Designing a minibinder for RcsF

The target is the Rcs stress response system protein RcsF from Shewanella: MKVAFPVVSLSLLLLSGCSNYTFHSNLDKDEINNYFKPSQVTLYENRMPDAPYTALGMIEGTDCQIDENASPASVANARTDARRKAADKNANGIIMQKCAAIPEPAEGCFTRTLCIGQAIKVSGQ

The starting binder is: SDLDDIIRYLRRVIREIANLPNSPDRRAKKREIRIKLSVLEKMVDQKIRDREARRQLLELVEFLFEIVRSFAD

This is the structural model for those sequences.
């Protein structure tokens, strides 16, 4: 999330502006929750949940290298984006995930990755 | 570019698959989507020059065929 980036970027720039990294700032609560919300979604790769679940629909996670000098799009970032979108649907899991990486420029991205899966809500989790 | 067209089309088809549960005529929509997936498969095979990207995209298209097949009519 770009709005948390001053907080995160400031942390990374800690060495140049030492005391600035201590921002226990109010921007942090909602932005921190949004940053960590995807980690609450379990990826079920090559397996199914051990408990009953409800299907919440298909989701697509993406990553796009907009700047030619930035890091290439990664499957990891696309998976994180998929988890975020699943969490927005109140899911706690994703099943049947498949990913593709495209190293050629298209649609404003120098490189792109995407992951497709089904968002689910597993009982008792 | 041809890649731009493929990516745009792929994402449209993915959205149509995501909306299948809400379709009033699911059998007809599945048939339409399978036709679009066949066109997409051909476009990827013919126009994507990077071998690894082509392989991954073709595998993704095959995955989408399986997803569509799994929906009840």

Every structure and outcome here is a model's prediction, and none comes from an experiment.

What happens if the binder's leucine 64, in helix 3, is changed to phenylalanine? The substitution is predicted to destabilize the complex greatly relative to the reference, the best design so far and the basis of each step. Leu64 only grazes the target's Ile116, and the variant cannot be placed reliably. The ring may be too bulky here.

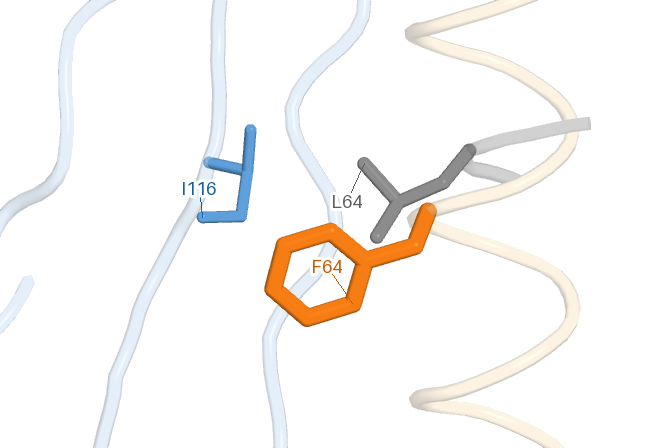
Leucine 64 to phenylalanine, overlaid on the reference pose near Ile116, with the old side chain gray, the new one orange and target residues blue. In every panel, a dashed line is a polar contact in that particular model; only those that persist from model to model count as bonds in the text.

What about arginine 49 to glutamine with glutamine 56 to tyrosine? A large destabilization is predicted, and the pose becomes uncertain. Loop residue Arg49 has no lasting contact, but Gln56, in helix 3, rests on the target's Ala100 and hydrogen-bonds to the Ala101 backbone. Losing that bond is a plausible, unproven cause.

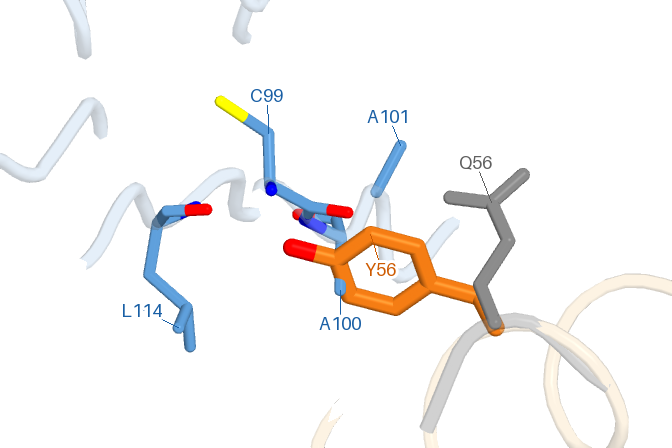
Glutamine 56 to tyrosine, overlaid on the reference pose near target Cys99, Ala100, Ala101 and Leu114.

How do arginine 8 to alanine and alanine 53 to proline fare? Together they are predicted to destabilize the complex severely, leaving no dependable pose. Alanine cannot form the salt bridge that Arg8, in helix 1, makes with the target's Glu107. Proline might also distort helix 3 where Ala53 brushes the target's Ala101 and Pro103.

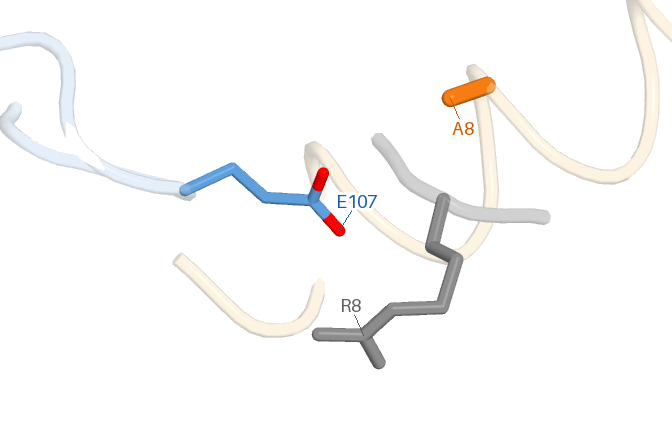
Arginine 8 to alanine, overlaid on the reference pose near target Glu107.

What does aspartate 50 to lysine do? It is predicted to destabilize the complex sharply. Asp50 sits in a loop near the target's like-charged Glu104, so a positive charge might seem suitable, yet the variant finds no convincing pose. The contacts do not explain this.

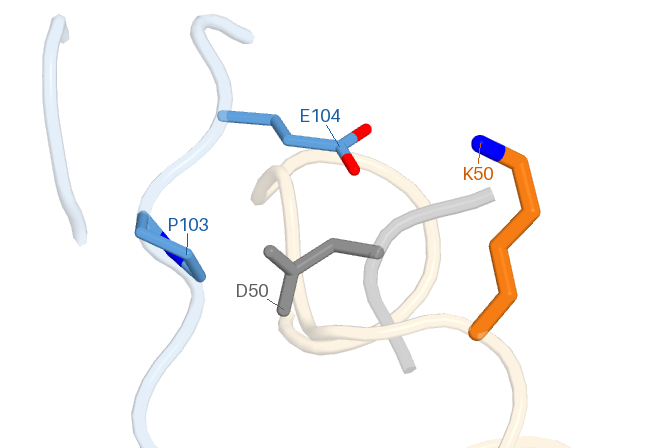
Aspartate 50 to lysine, overlaid on the reference pose near target Pro103 and Glu104.

What follows from aspartate 4 to glutamine with leucine 60 to phenylalanine? The pair is predicted to destabilize the complex, and its placement is doubtful. Asp4, in helix 1, meets the target's Ala106 and Glu107, while Leu60, in helix 3, nestles against its Lys98, Leu114 and Ile116. A ring could crowd that patch, though either substitution may be responsible.

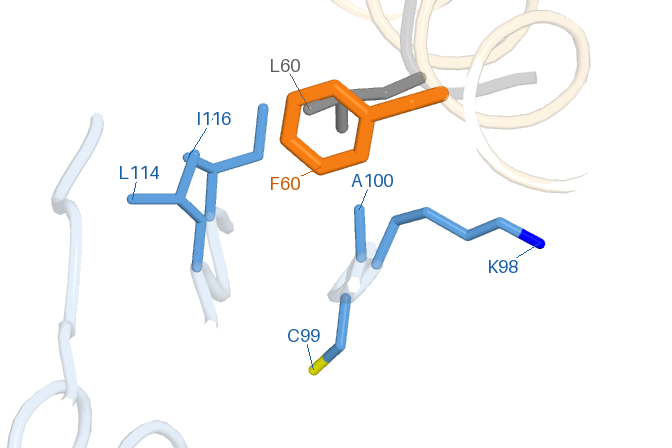
Leucine 60 to phenylalanine, with target Lys98, Cys99, Ala100, Leu114 and Ile116.

And aspartate 4 to serine? This is predicted to stabilize the complex, and Ser4 enters the reference. Serine still touches the target's Glu107 but gives up aspartate's hydrogen bond to that residue's backbone and its contact with Ala106. The gain may come from having a small, polar, uncharged group beside the glutamate.

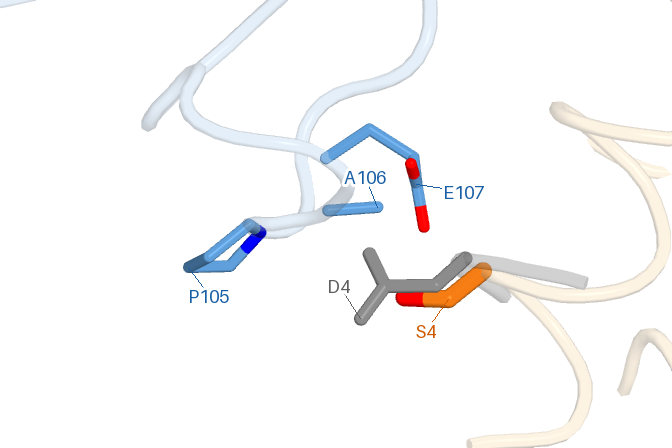
Aspartate 4 to serine, with target Pro105, Ala106 and Glu107.

What if leucine 3 goes to glutamine and serine 4 to valine? The complex is predicted to be strongly destabilized. Leu3 lies against the target's Ile102, Glu104 and Ala106, and Ser4 against Glu107, but neither replacement keeps a contact. The binder's Ile7 also leaves Glu107, although its Leu57 reaches the target's Ala100. The start of helix 1 appears to lose its hold.

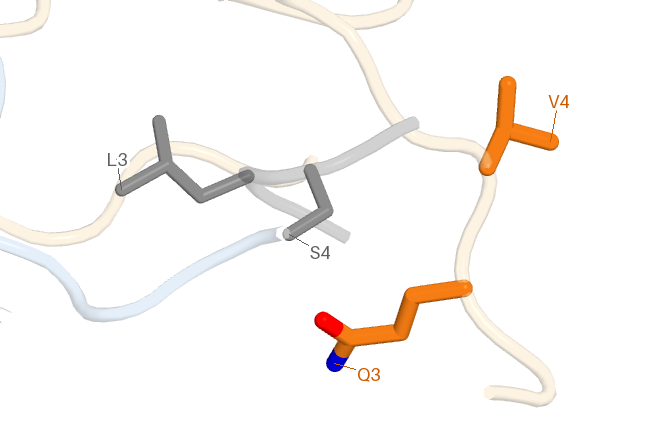
Leucine 3 to glutamine and serine 4 to valine, with the old binder overlaid on the new pose and no target residue close enough to draw.

How does the complex respond to isoleucine 7 to phenylalanine with arginine 8 to histidine? Destabilization is predicted. Phe7 keeps the target's Ile102 and Arg112 and trades Glu107 for Ala106, while His8 offers Glu107 a hydrogen bond in place of a salt bridge. Elsewhere, the binder's Asp50 gains a backbone hydrogen bond with the target's Glu104, and its Ile14 loses the target's Met58. The missing charge pair may be part of the cost.

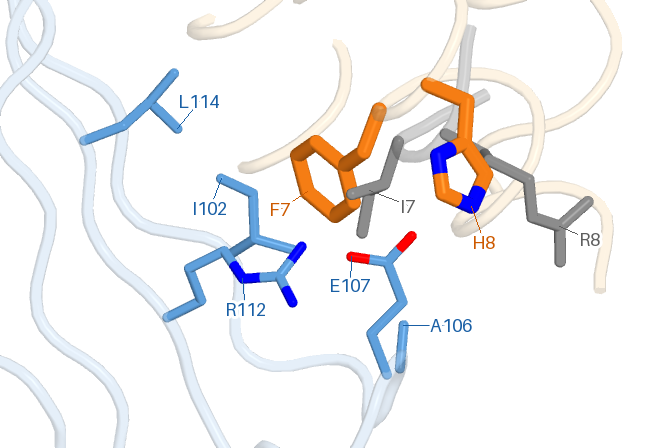
Isoleucine 7 to phenylalanine and arginine 8 to histidine, with target Ile102, Ala106, Glu107, Arg112 and Leu114.

What comes of phenylalanine 63 to methionine with phenylalanine 71 to leucine? They are predicted to destabilize the complex badly, and no clear pose emerges. Phe63, in helix 3, covers the target's Met96, Gln97, Lys98 and Ile116, a surface that flexible methionine may fill less well. Phe71, in the tail, makes no regular contact but could support the binder's fold.

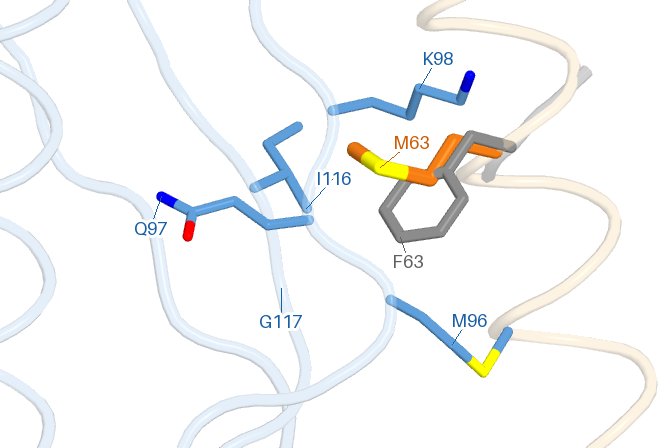
Phenylalanine 63 to methionine, overlaid on the reference pose near target Met96, Gln97, Lys98, Ile116 and Gly117.

What about isoleucine 17 to phenylalanine with aspartate 50 to lysine? The prediction is a large destabilization, with an unreliable pose. Ile17, in helix 1, leans on the target's Met58, and Asp50 lies near its Glu104. Lys50 alone was already very costly, so this step says little about Phe17.

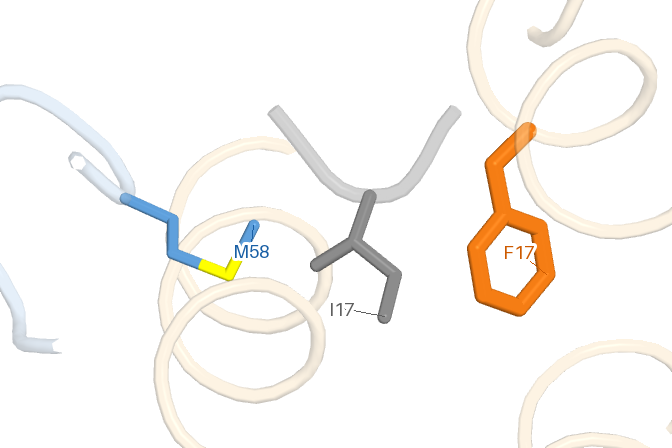
Isoleucine 17 to phenylalanine, overlaid on the reference pose near target Met58.

Where do proline 21 to histidine and alanine 53 to serine lead? They are predicted to stabilize the complex, and both are carried forward. His21, in helix 1, skims the target's Leu56 and Gly57, where proline had no consistent contact, and the Ser53 hydroxyl hydrogen-bonds to its Glu104. Elsewhere, the binder's Ser4 bonds to the Glu107 backbone, Ala18 meets Met58 and Glu59 forms a salt bridge with Lys98, while Leu60 loses Leu114. The credit cannot be divided between the substitutions.

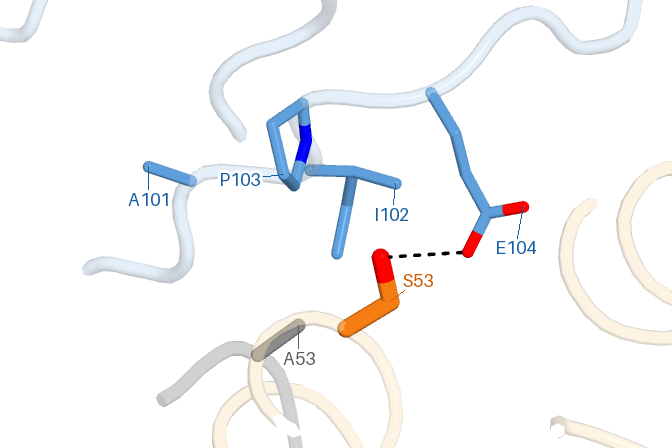
Alanine 53 to serine, with target Ala101, Ile102, Pro103 and Glu104.

What does histidine 21 to tryptophan bring? Predicted stability is about the same, so His21 stays. The larger ring spreads over the target's Ala55, Leu56, Gly57 and Gln118 and hydrogen-bonds to the Ala55 backbone. Extra contact at this edge brings no evident gain.

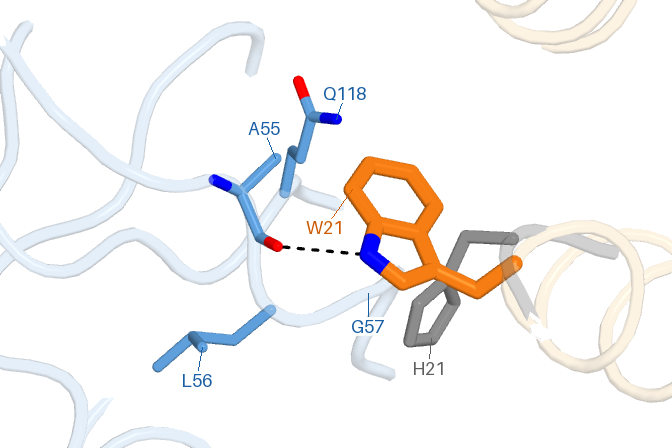
Histidine 21 to tryptophan, with target Ala55, Leu56, Gly57 and Gln118.

How do isoleucine 14 to valine and alanine 18 to leucine work out? These helix 1 substitutions are predicted to destabilize the complex greatly, leaving the pose in doubt. Ile14 fits against the target's Met58, Glu60 and Ile116, and Ala18 against Met58. Valine may leave a gap, or leucine's shape may fit poorly.

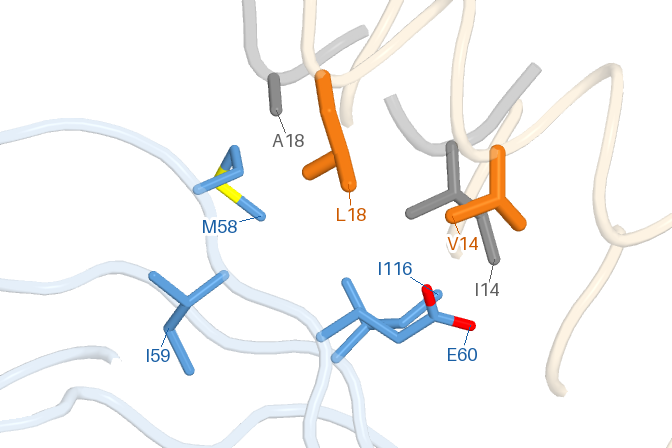
Isoleucine 14 to valine and alanine 18 to leucine, with target Met58, Ile59, Glu60 and Ile116.

What results from isoleucine 7 to serine with leucine 10 to methionine? Severe destabilization is predicted, without a trustworthy pose. Serine is probably too short to replace Ile7 against the target's Glu107 and Arg112. Leu10, also in helix 1, only brushes the target's Leu114, but its replacement could matter too.

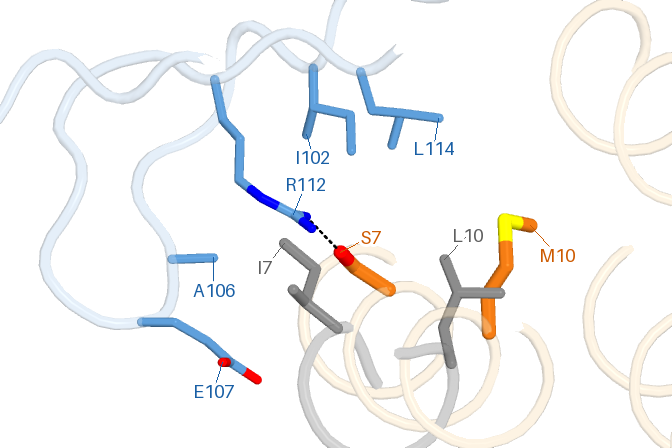
Isoleucine 7 to serine and leucine 10 to methionine, with target Ile102, Ala106, Glu107, Arg112 and Leu114.

What if glutamate 59, in helix 3, becomes lysine? Little change in stability is predicted, and Glu59 is kept. The salt bridge to the target's Lys98 disappears, and the binder's Ser4, Ile7 and Arg8 lose contacts with Glu107. In possible compensation, its Glu52 meets the target's Pro103 and its Ser53 bonds to the Glu104 backbone.

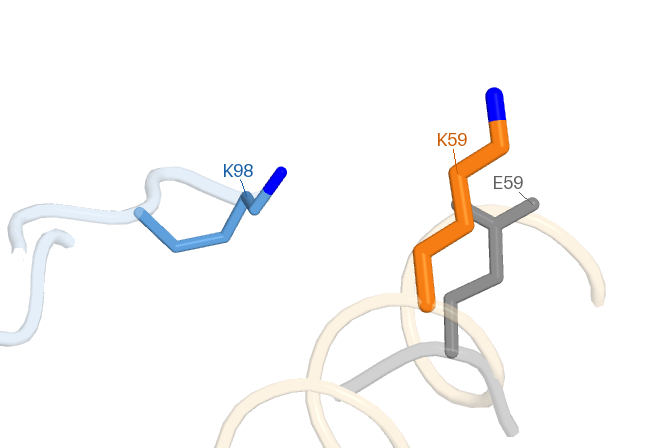
Glutamate 59 to lysine, with target Lys98.

And leucine 10 to methionine with glutamate 59 to arginine? This pair is predicted to destabilize the complex heavily. Met10 grazes the target's Leu114 as leucine does, while Arg59 puts a like charge beside its Lys98. The shifts elsewhere match those of the tolerated Lys59, so suspicion falls on arginine's close approach or on Met10, which now features in two costly pairs.

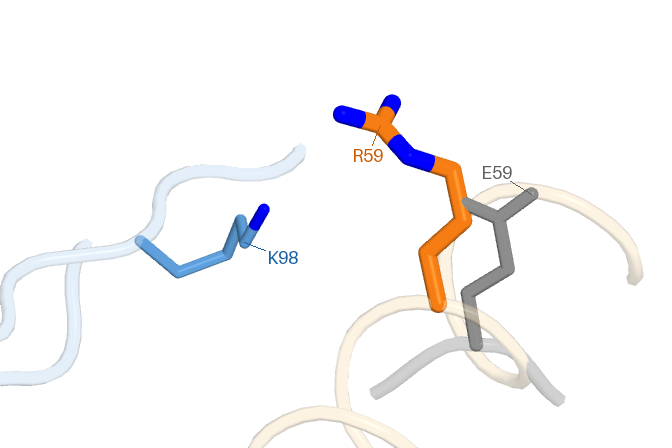
Glutamate 59 to arginine, with target Lys98.

What is the effect of phenylalanine 71 to tyrosine? It is predicted to stabilize the complex and joins the reference. Unlike phenylalanine, Tyr71 lightly touches the target's Met58 and Gln118, and its hydroxyl may suit this partly polar edge. The binder's Arg11 also gains contact with the target's Leu114, while its Leu60 loses Lys98.

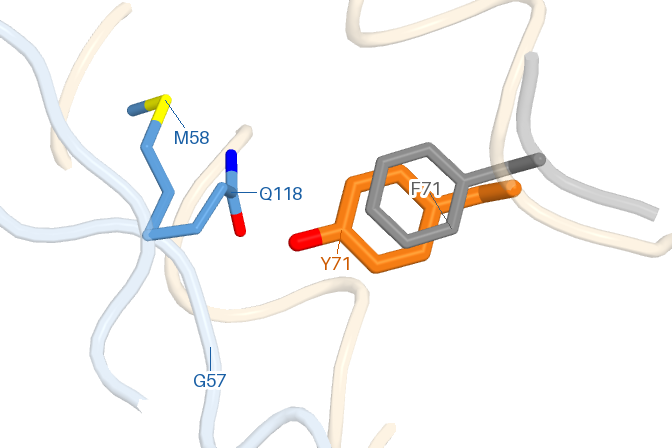
Phenylalanine 71 to tyrosine, with target Gly57, Met58 and Gln118.

What do alanine 18 to isoleucine and aspartate 50 to glycine do together? Stabilization is predicted, and the reference takes both. Ile18 presents more hydrophobic surface to the target's Met58, which gains the binder's Leu64 as a partner and loses its Ile14. Gly50 removes a negative charge beside the target's Glu104 and hardly contacts it. Either substitution could supply the benefit.

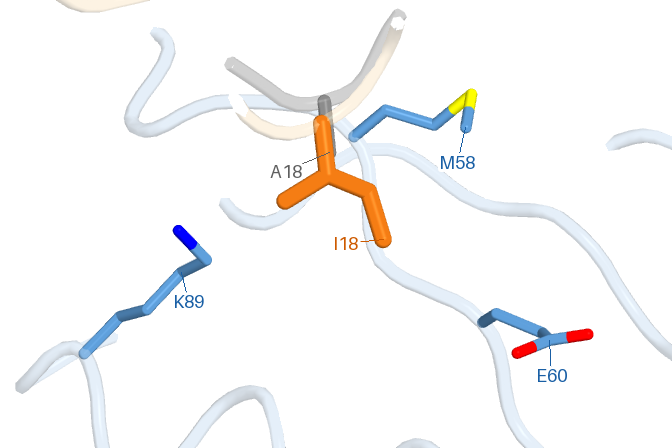
Alanine 18 to isoleucine, with target Met58, Glu60 and Lys89.

What about serine 4 to threonine? The complex is predicted to be about as stable as before, so Ser4 remains. Both residues rest against the target's Glu107 and hydrogen-bond to its backbone, suggesting that either small hydroxyl side chain serves.

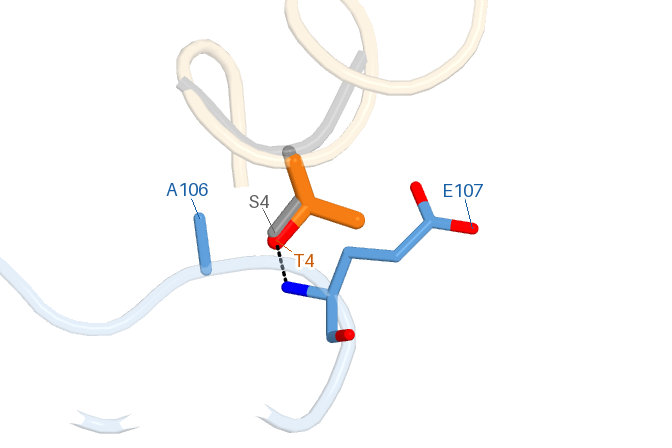
Serine 4 to threonine, with target Ala106 and Glu107.

The best design carries Ser4, Ile18, His21, Gly50, Ser53 and Tyr71. It is predicted to form a far more stable complex than the starting binder, with a confidently modelled interface.

Its sequence is: SDLSDIIRYLRRVIREIINLHNSPDRRAKKREIRIKLSVLEKMVDQKIRGRESRRQLLELVEFLFEIVRSYAD

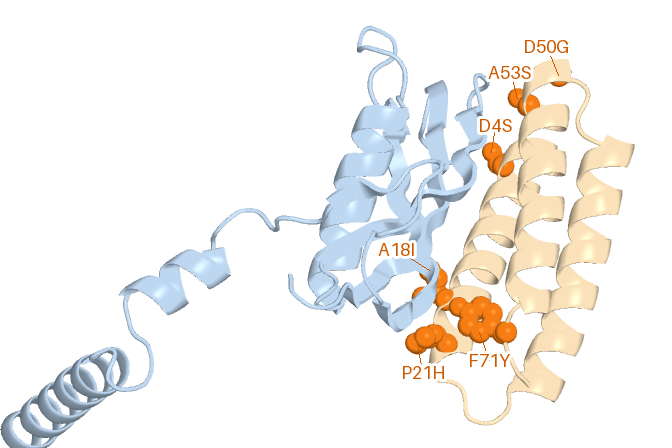
The whole final complex, with the target pale blue, the binder pale orange and side chains that differ from the start as orange spheres.

The predictions favor a binder that lays hydrophobic side chains from helices 1 and 3 across the target's strands. The binder's Ile17, Ile18, Leu64 and Ile67 surround the target's Met58, its Ile14 and Phe63 cover Ile116, its Leu3 and Leu57 meet Ile102, and its Leu60 rests on Ala100.

Around these, the favored design has polar partners. The target's Glu107 takes serine or threonine at binder position 4 and arginine at 8, with Ile7 alongside. The binder's Arg11 pairs with the target's Glu60, Ser53 bonds to Glu104, and Gln56 bonds to the Ala101 backbone. Tyrosine is preferred at binder position 71 and glycine is accepted at 50, while histidine or tryptophan serves at 21, and glutamate or lysine at 59.

The predictions most directly disfavor phenylalanine at binder position 64, lysine at 50 and aspartate at 4. With less certainty, because the substitutions came in pairs, they also warn against replacing Leu3, Ile7, Arg8, Leu10, Ile14, Gln56, Leu60 or Phe63, and against leucine at 18, proline at 53 or arginine at 59.